# Reshaping a nanobody interface on a lipocalin-like protein

The target is a lipocalin-like domain-containing protein from Flavobacteriia: MRNLILLLILISVTACSNNSKEMVNAMEGYWNIETVTLPDGSEREFPFSNHMDHFEIEGYNGVKNRVSPTYDGGFINYGSPVSFTWEVVDQDVVLTFKDGDSRYQQTLKKCNGSTLILLHDNGTEYIYKAHENAQE

The starting binder is a 119-residue nanobody: ELQLVESGGGLVQAGGSLTVSCAASGDTSNIVSMGWSRQAPGKERELVAEINFLDITNYADTVKGRFTISRDNAKNTLYLQMNSLKPEDTAMYYCAAISDRGPFLELHWGQGTQVTVSG

Here is the predicted structure of the unmutated complex.
């Protein structure tokens, strides 16, 4: 009885940690910004398809690049890479970005195969759509 | 502060041509993409054409082959050449730009220029 309860608790904790890591690993790839919601609640739709963020994930580390597609189906970086780490804080997945001497945080609100939602620490929310070819 | 000012709209006969322009001024150094959207009465705003800092272009299917987007970097001016115009192209045409400011992408809109296609 007690050993089964301890096993169920351990499985539960492992499943929660795996869900956060699976969600962060799903950030890997190319994402077009679709909508930005400002802190006052106003929305800015980004209909353009020629700007993307590219996320690379390795364990608890990551790199964000700004990229544009090229005619040959590739990508070109047009901003400086920004390194980040992630951790779980009070059940939130929190990313900490280091951009030179600056630091800022974003909360990973959602990431599946088609939608990525990041909440910036100033209250701005970024909604991304997966780039079609990034899944193939 | 980036400012976008459109010009060149007007009344044109179906089958005709028109060029609209968008002059960018102020903080133009961080622009990574520019484009044209349009809004017809009672309809939602739709992207018409876009061009990035490498001059890679995309067009809406409804205008492909008829419209051409281009930039003159020396004049900080975006153009849309519209050929074989149809009454369905009647709309307010808006210039837009995306500026990359680190963690923030900023979207800027102009005030618009009216294009009316008659006949």
């Amino acid at each position: 009885m007690r050993n089964l309860i301890l096993l169920l608790i351990l499985i539960s904790v492992t499943a929660c940690s795996n869900n956060s890591k699976e969600m962060v690993n799903a950030m890997e790839g190319y994402w077009n910004i679709e909508t930005v919601t400002l802190p006052d609640g106003s929305e800015r739709e980004f209909p353009f398809s020629n700007h993307m963020d590219h996320f690379e994930i390795e364990g608890y580390n990551g790199v964000k690049n700004r990229v544009s597609p090229t005619y040959d189906g590739g990508f070109i970086n047009y901003g400086s890479p920004v390194s980040f780490t992630w951790e779980v804080v009070d059940q939130d997945v929190v990313l900490t970005f280091k951009d030179g001497d600056s630091r800022y945080q974003q909360t990973l609100k959602k990431c599946n195969g088609s939608t990525l939602i990041l909440l910036h620490d100033n209250g701005t929310e970024y909604i991304y759509k997966a780039h079609e070819n990034a899944q193939e | 502060e980036l400012q976008l000012v459109e010009s060149g709209g007007g009344l044109v006969q179906a089958g005709g041509s028109l060029t609209v322009s968008c002059a960018a001024s102020g903080d133009t150094s961080n622009i990574v993409s520019m484009g044209w959207s349009r809004q017809a009465p009672g309809k939602e705003r739709e992207l018409v054409a876009e061009i990035n800092f490498l001059d890679i272009t995309n067009y809406a299917d409804t205008v492909k082959g008829r419209f051409t987007i281009s930039r003159d970097n020396a004049k900080n001016t975006l153009y849309l050449q519209m050929n074989s115009l149809k009454p369905e192209d009647t709309a307010m045409y808006y210039c837009a730009a995306i500026s990359d400011r680190g963690p923030f992408l900023e979207l800027h809109w102009g005030q618009g220029t009216q294009v009316t296609v008659s006949g």

Residues are numbered sequentially along each chain, not by an antibody scheme. The site centres on the target's Phe46 to His51 stretch, which all three CDRs touch. CDR2 also covers target Ser68, Thr70, Tyr71, Ile76 and Tyr78, while CDR3 forms a salt bridge with target Arg66 and reaches target Tyr104, His120 and Tyr126. Every structure and binding outcome here comes from computation, not experiment.

## Asp100→Gln / Glu106→Tyr

Asp100→Gln / Glu106→Tyr comes out behind the starting design in the prediction. Binder Asp100 originally pairs with target Arg66 and rests against target Tyr78, whereas binder Glu106 has no steady partner. Losing the charge pair is a plausible cause, but the variant cannot be placed reliably, so its contacts are unknown.

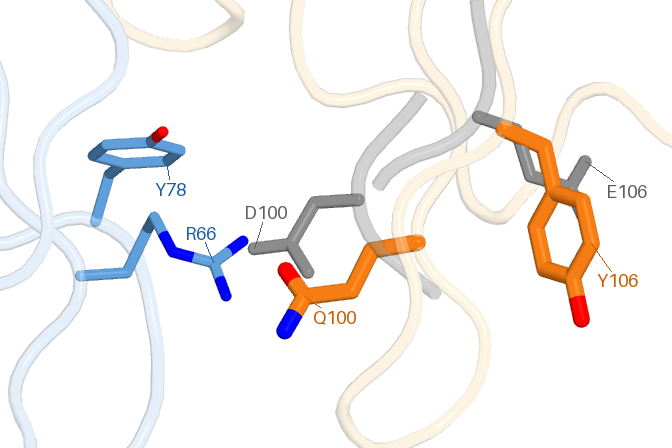
Asp100→Gln / Glu106→Tyr beside target Arg66 and Tyr78, with old side chains gray, new ones orange and target residues blue. Dashes in these pictures mark polar contacts in a single prediction; only those that persist from model to model count as bonds in the text.

## Phe53→Ile / Gly102→Trp

Predicted affinity is about unchanged by Phe53→Ile / Gly102→Trp, so the starting design stays. Isoleucine keeps the contact with target Tyr78. Tryptophan reaches target Val82, Phe97, Lys98 and Asp99, but target Arg66 loses both its hydrogen bond to the glycine backbone and its contact with binder Leu105. The gains and losses may cancel.

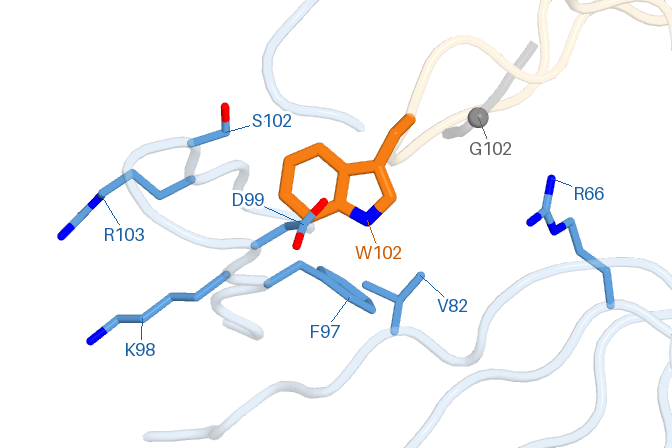
Gly102→Trp with target Arg66, Val82, Phe97, Lys98 and Asp99.

## Pro103→Phe

Pro103→Phe comes out level in the prediction and is not kept. The phenyl ring meets target Tyr104 and His120 as proline does, while binder Phe104 loses touch with that histidine. The larger ring seems to redistribute packing more than add to it.

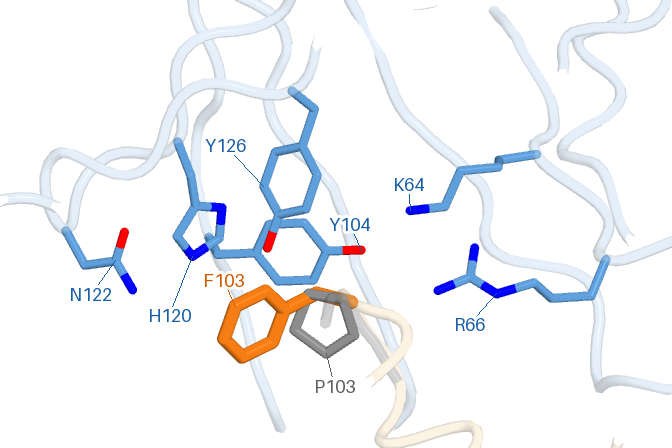
Pro103→Phe near target Tyr104, His120 and Tyr126.

## Leu54→Ile / Ile98→Val

Leu54→Ile / Ile98→Val is predicted to stabilize the complex and becomes the running best. Both positions keep their partners: target Ile76 for the first, and target Phe46, Phe48 and His51 for the second. Target Asn50 now hydrogen-bonds to binder Glu50 instead of Ser33, and binder Thr57 gains a bond to target Tyr71. Subtle reshaping may let the loops settle better, though neither substitution can be credited alone.

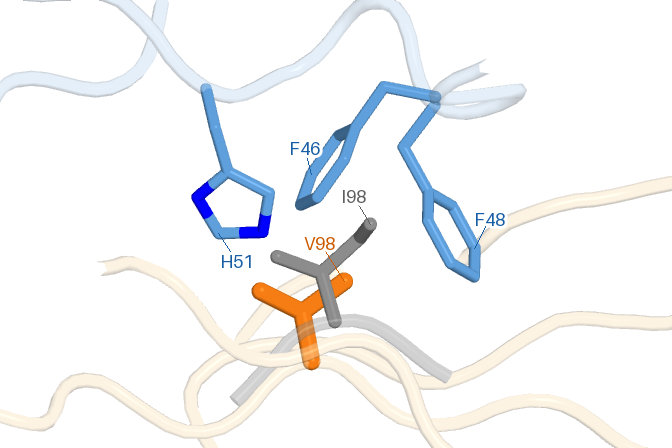
Ile98→Val among target Phe46, Phe48 and His51.

## Gly102→Ala

Gly102→Ala is expected neither to help nor to hurt, and glycine stays. The backbone hydrogen bond to target Arg66 gives way to a glancing contact with target Asp99. As with tryptophan here, that bond appears dispensable.

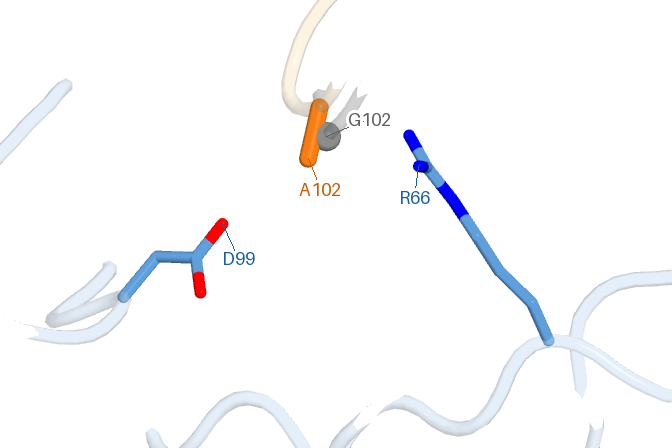
Gly102→Ala with target Arg66 and Asp99.

## Asp100→Met

On its own, Asp100→Met is expected to reduce affinity and is dropped. Methionine lies against target Arg66 but cannot replace the salt bridge. This isolated change suggests that the arginine needs a countercharge more than a nonpolar neighbour.

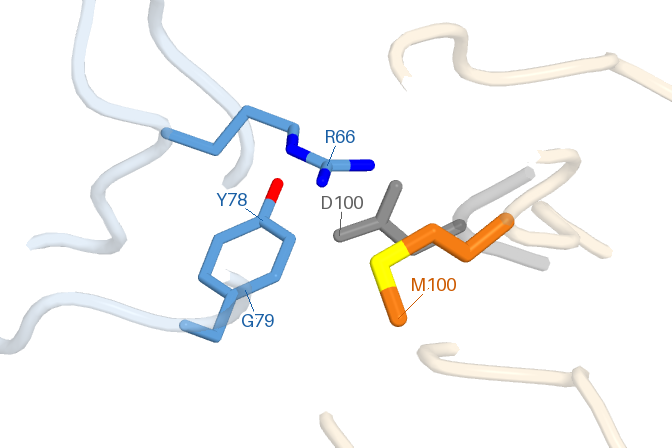
Asp100→Met beside target Arg66, Tyr78 and Gly79.

## Asn52→Val / Ile56→Leu / Thr57→Val / Phe104→Asn

Asn52→Val / Ile56→Leu / Thr57→Val / Phe104→Asn falls far behind in the prediction. In the running best, binder Asn52 and Thr57 hydrogen-bond to target Ser68 and Tyr71 respectively, Ile56 covers target Thr70 and Tyr71, and Phe104 meets target His120 and Tyr126. Valine side chains cannot form such bonds, but with no dependable model of the variant, the damage cannot be assigned.

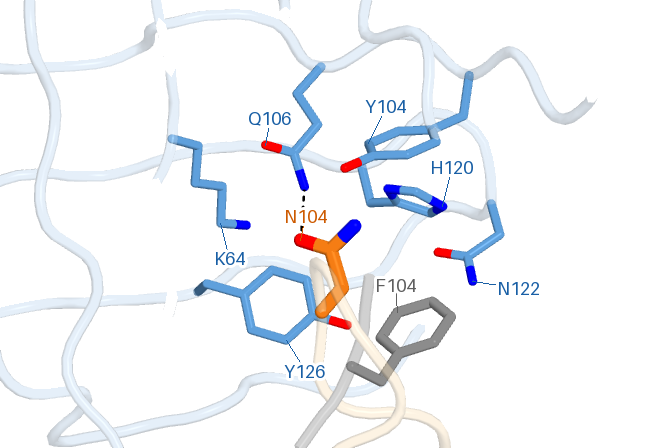
Phe104→Asn near target His120, Asn122 and Tyr126.

## Ile56→Val

Ile56→Val is expected to enhance affinity and is carried forward. Valine still covers target Thr70 and Tyr71 with one carbon fewer. Binder Asn52 gains a hydrogen bond to the target Pro69 backbone, and binder Phe53 and Ile54 pick up target Ile76 and Thr70 respectively. Although binder Glu50 and Thr57 lose hydrogen bonds, the smaller side chain probably lets CDR2 seat more snugly.

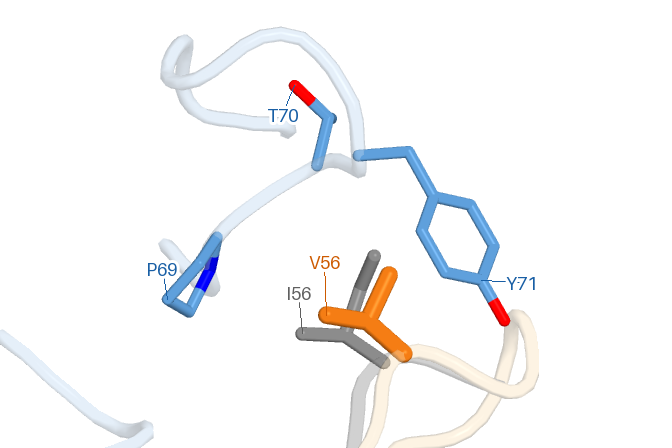
Ile56→Val beside target Pro69, Thr70 and Tyr71.

## Ser33→Asp / Pro103→Phe / Phe104→Glu / Leu107→Ala

Together, Ser33→Asp / Pro103→Phe / Phe104→Glu / Leu107→Ala come out ahead in the prediction, and all four enter the running best. Binder Asp33 stays against target Phe48 and trades serine's bonds to the target Asn50 and His51 side chains for one to the Asn50 backbone. Binder Glu50 also regains its bonds to that asparagine.

In CDR3, Phe103 keeps proline's partners, and Glu104 replaces packing against target His120 and Tyr126 with a hydrogen bond to the tyrosine. Binder Ala107 retains target Phe46 but gives up target Pro47 and Phe48. Carboxylates are good hydrogen-bond acceptors, so the new polar contacts may outweigh the lost packing, but the contributions are not separable.

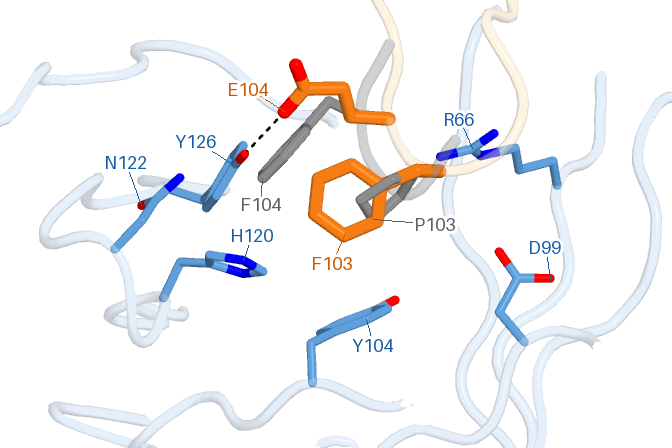
Pro103→Phe / Phe104→Glu with target Arg66, Tyr104, His120 and Tyr126.

## Val32→Ile / Met34→Tyr / Ala96→His / Val98→Ile

Val32→Ile / Met34→Tyr / Ala96→His / Val98→Ile is predicted to destabilize the complex severely. Binder Ile32 adds target His51, Tyr34 loses a faint contact with target Phe48, and binder His96 and Ile98 remain on the target's Phe46 to His51 stretch. Binder Asp33, however, lets go of target Asn50, and binder Leu47 leaves target Phe48. All four side chains grow, so crowding is a reasonable guess.

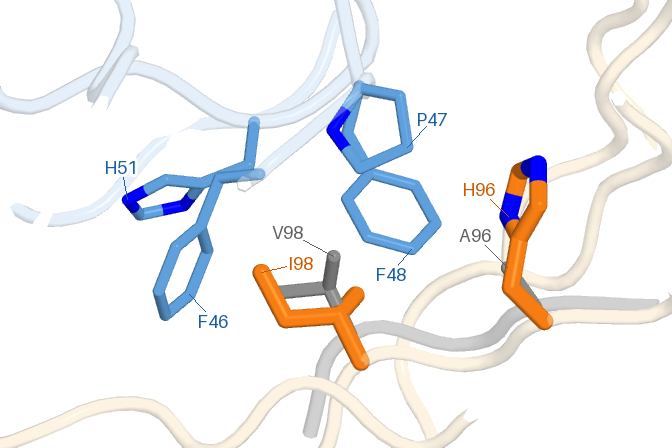
Ala96→His / Val98→Ile with target Phe46, Pro47, Phe48 and His51.

## Gly35→Val / Asn52→Tyr / Asp100→Val / Ala107→Met

Gly35→Val / Asn52→Tyr / Asp100→Val / Ala107→Met is expected to hurt badly. Binder Val100 forfeits the salt bridge to target Arg66, and Tyr52 bonds to the target Asn50 backbone instead of Ser68 and Pro69. Binder Met107 leaves target Phe46 and, like binder Val35, only grazes target Phe48. The nanobody shifts, taking its Asp33 off target Phe48 and Asn50. Lost charge and added bulk may both contribute.

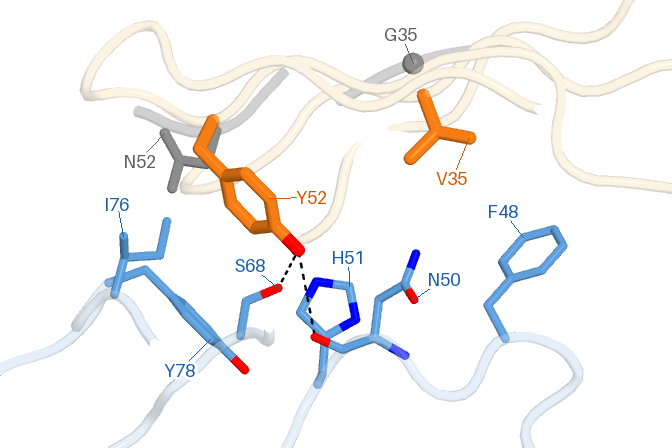
Gly35→Val / Asn52→Tyr near target Phe48, Asn50, Ser68 and Ile76, with the old binder laid onto the new pose.

## Val98→Ile / Phe103→Pro

The double reversion Val98→Ile / Phe103→Pro makes little predicted difference and is not adopted. Isoleucine keeps target Pro47 and His51 but loses Phe46, while proline keeps the backbone bond to target Arg66 but loses target Tyr104 and His120. A new salt bridge between binder Arg45 and target Glu45 may compensate.

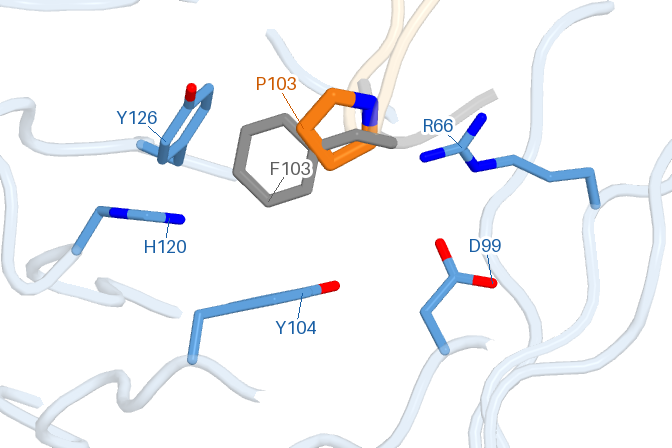
Phe103→Pro with target Arg66, Tyr104 and His120.

## Phe53→Leu / Glu104→Val

Phe53→Leu / Glu104→Val is expected to reduce affinity sharply. Leucine holds target Tyr78 but not Ile76, and valine only brushes target His120 and Tyr126, without glutamate's hydrogen bond. The binder moves, and its Asp33 and Asn52 lose their bonds to the target backbone. The earlier tolerance of isoleucine at binder position 53 hints that Glu104 matters more, but that involves a different side chain and background.

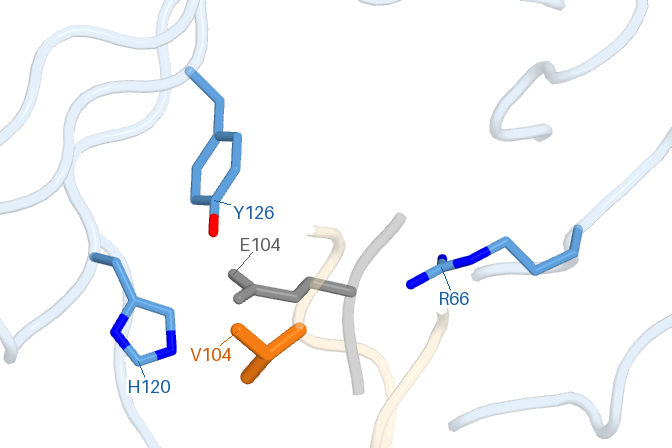
Glu104→Val near target Arg66, His120 and Tyr126.

## Val56→Ser / Phe103→Glu

The prediction puts Val56→Ser / Phe103→Glu far behind the running best. Serine gains a backbone bond to target Asn50 but abandons target Thr70 and Tyr71, and binder Asn52 loses its bond to target Ser68. Glutamate keeps target Arg66 and Tyr104 and hydrogen-bonds to target His120. Looser CDR2 packing is a likely cause, although another negative charge in CDR3 could also be costly.

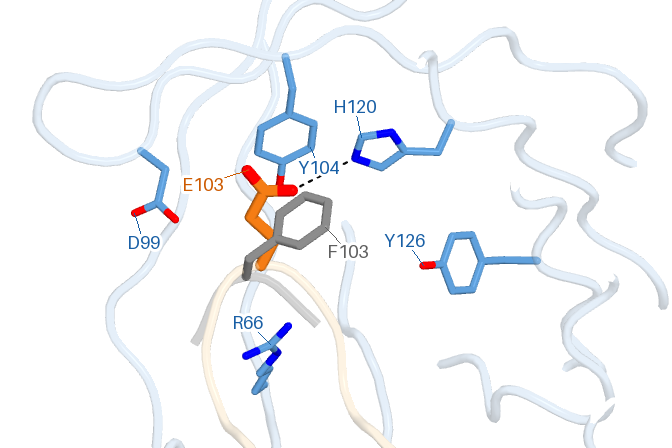
Phe103→Glu with target Arg66, Asp99, Tyr104 and His120.

## Leu105→Ile

Leu105→Ile is predicted to destabilize the complex, so leucine stays. It nestles among target Ile33, Phe46, His51, Arg66 and Tyr78, whereas isoleucine exchanges the last two for target Tyr126. Binder Ala96 and Val98 also lose target Pro47. Since the two side chains are isomers, branching nearer the backbone presumably fits this pocket less well.

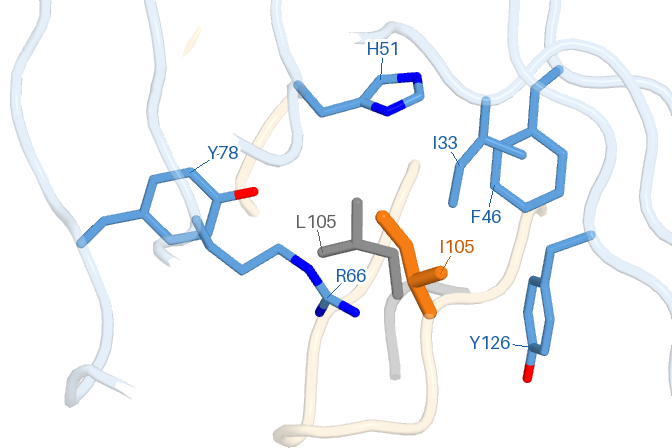
Leu105→Ile among target Ile33, Phe46, His51, Arg66, Tyr78 and Tyr126.

## Asn52→Ser / Phe103→Leu

With Asn52→Ser / Phe103→Leu, predicted affinity holds about steady and the running best stands. Serine touches target Asn50 instead of bonding to target Ser68 and Pro69, and leucine keeps target Arg66 and Tyr104 but not His120. New hydrogen bonds from binder Thr57 to target Tyr71 may offset these losses.

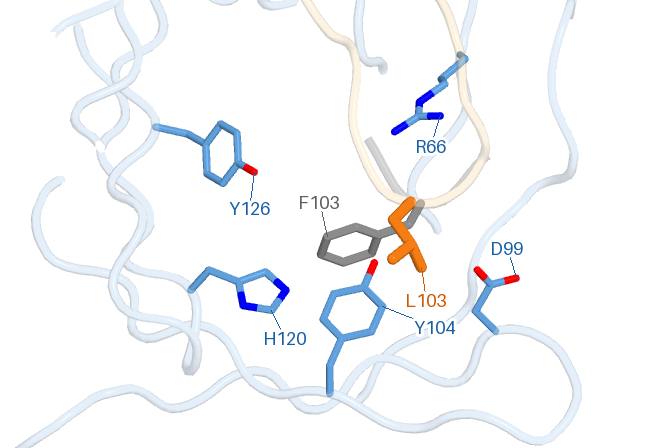
Phe103→Leu beside target Arg66, Tyr104 and His120.

## Val56→Ile / Phe103→Pro

Val56→Ile / Phe103→Pro is expected to hurt and is set aside. Isoleucine still covers target Thr70 and Tyr71, but binder Asn52 and Phe53 lose the target Pro69 and Ile76 contacts that arrive with valine. Proline loses target His120. Binder position 56 is the likelier cause, since valine there helps the prediction on its own while Pro103→Phe alone is neutral.

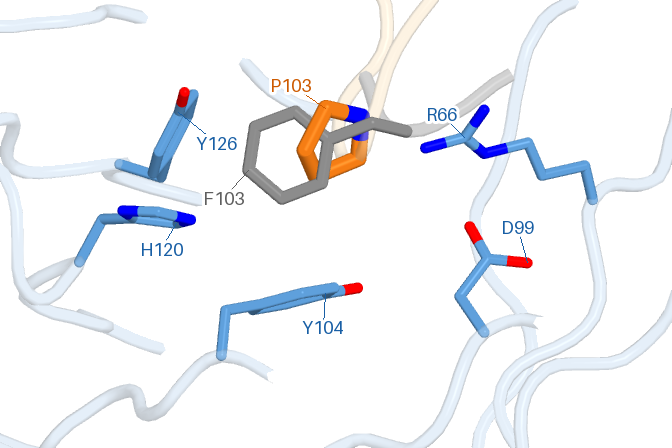
Phe103→Pro near target Arg66, Asp99, Tyr104 and His120.

## The final design and what the target favors

The overall best combines Ser33→Asp / Leu54→Ile / Ile56→Val / Ile98→Val / Pro103→Phe / Phe104→Glu / Leu107→Ala. It comes out far ahead of the start in the prediction, with a confidently modelled interface.

Its sequence is: ELQLVESGGGLVQAGGSLTVSCAASGDTSNIVDMGWSRQAPGKERELVAEINFIDVTNYADTVKGRFTISRDNAKNTLYLQMNSLKPEDTAMYYCAAVSDRGFELEAHWGQGTQVTVSG

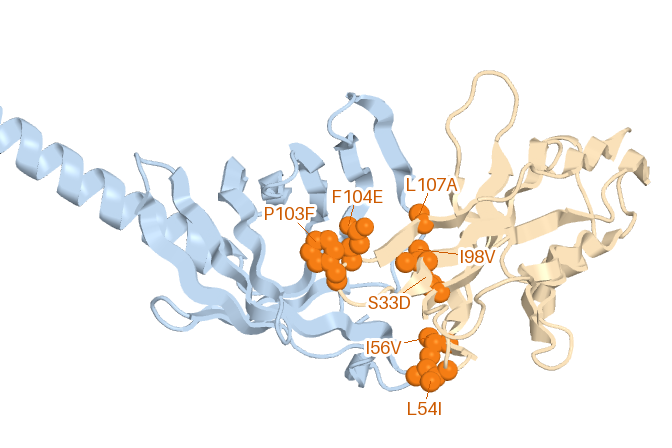
The final complex, with the target pale blue, the binder pale orange and side chains that differ from the start as orange spheres.

The predictions most clearly favor three binder features, each tested alone: a carboxylate at 100 facing target Arg66, leucine at 105 in the adjoining pocket, and a compact, nonpolar valine at 56 against target Thr70 and Tyr71.

Grouped substitutions give weaker support to binder Asp33 working with Glu50 at target Asn50, to binder Phe53 spanning target Ile76 and Tyr78, and to binder Glu104 bonding to target Tyr126. They also suggest a small polar residue at binder position 52, alanine at 96 and a modest aliphatic side chain at 98. Binder positions 102 and 103 accept several uncharged residues.

The predictions argue against neutralizing binder Asp100 or changing the branching of binder Leu105. Less certainly, they discourage making position 56 polar, putting valine at 104, or enlarging several side chains at once around target Phe48.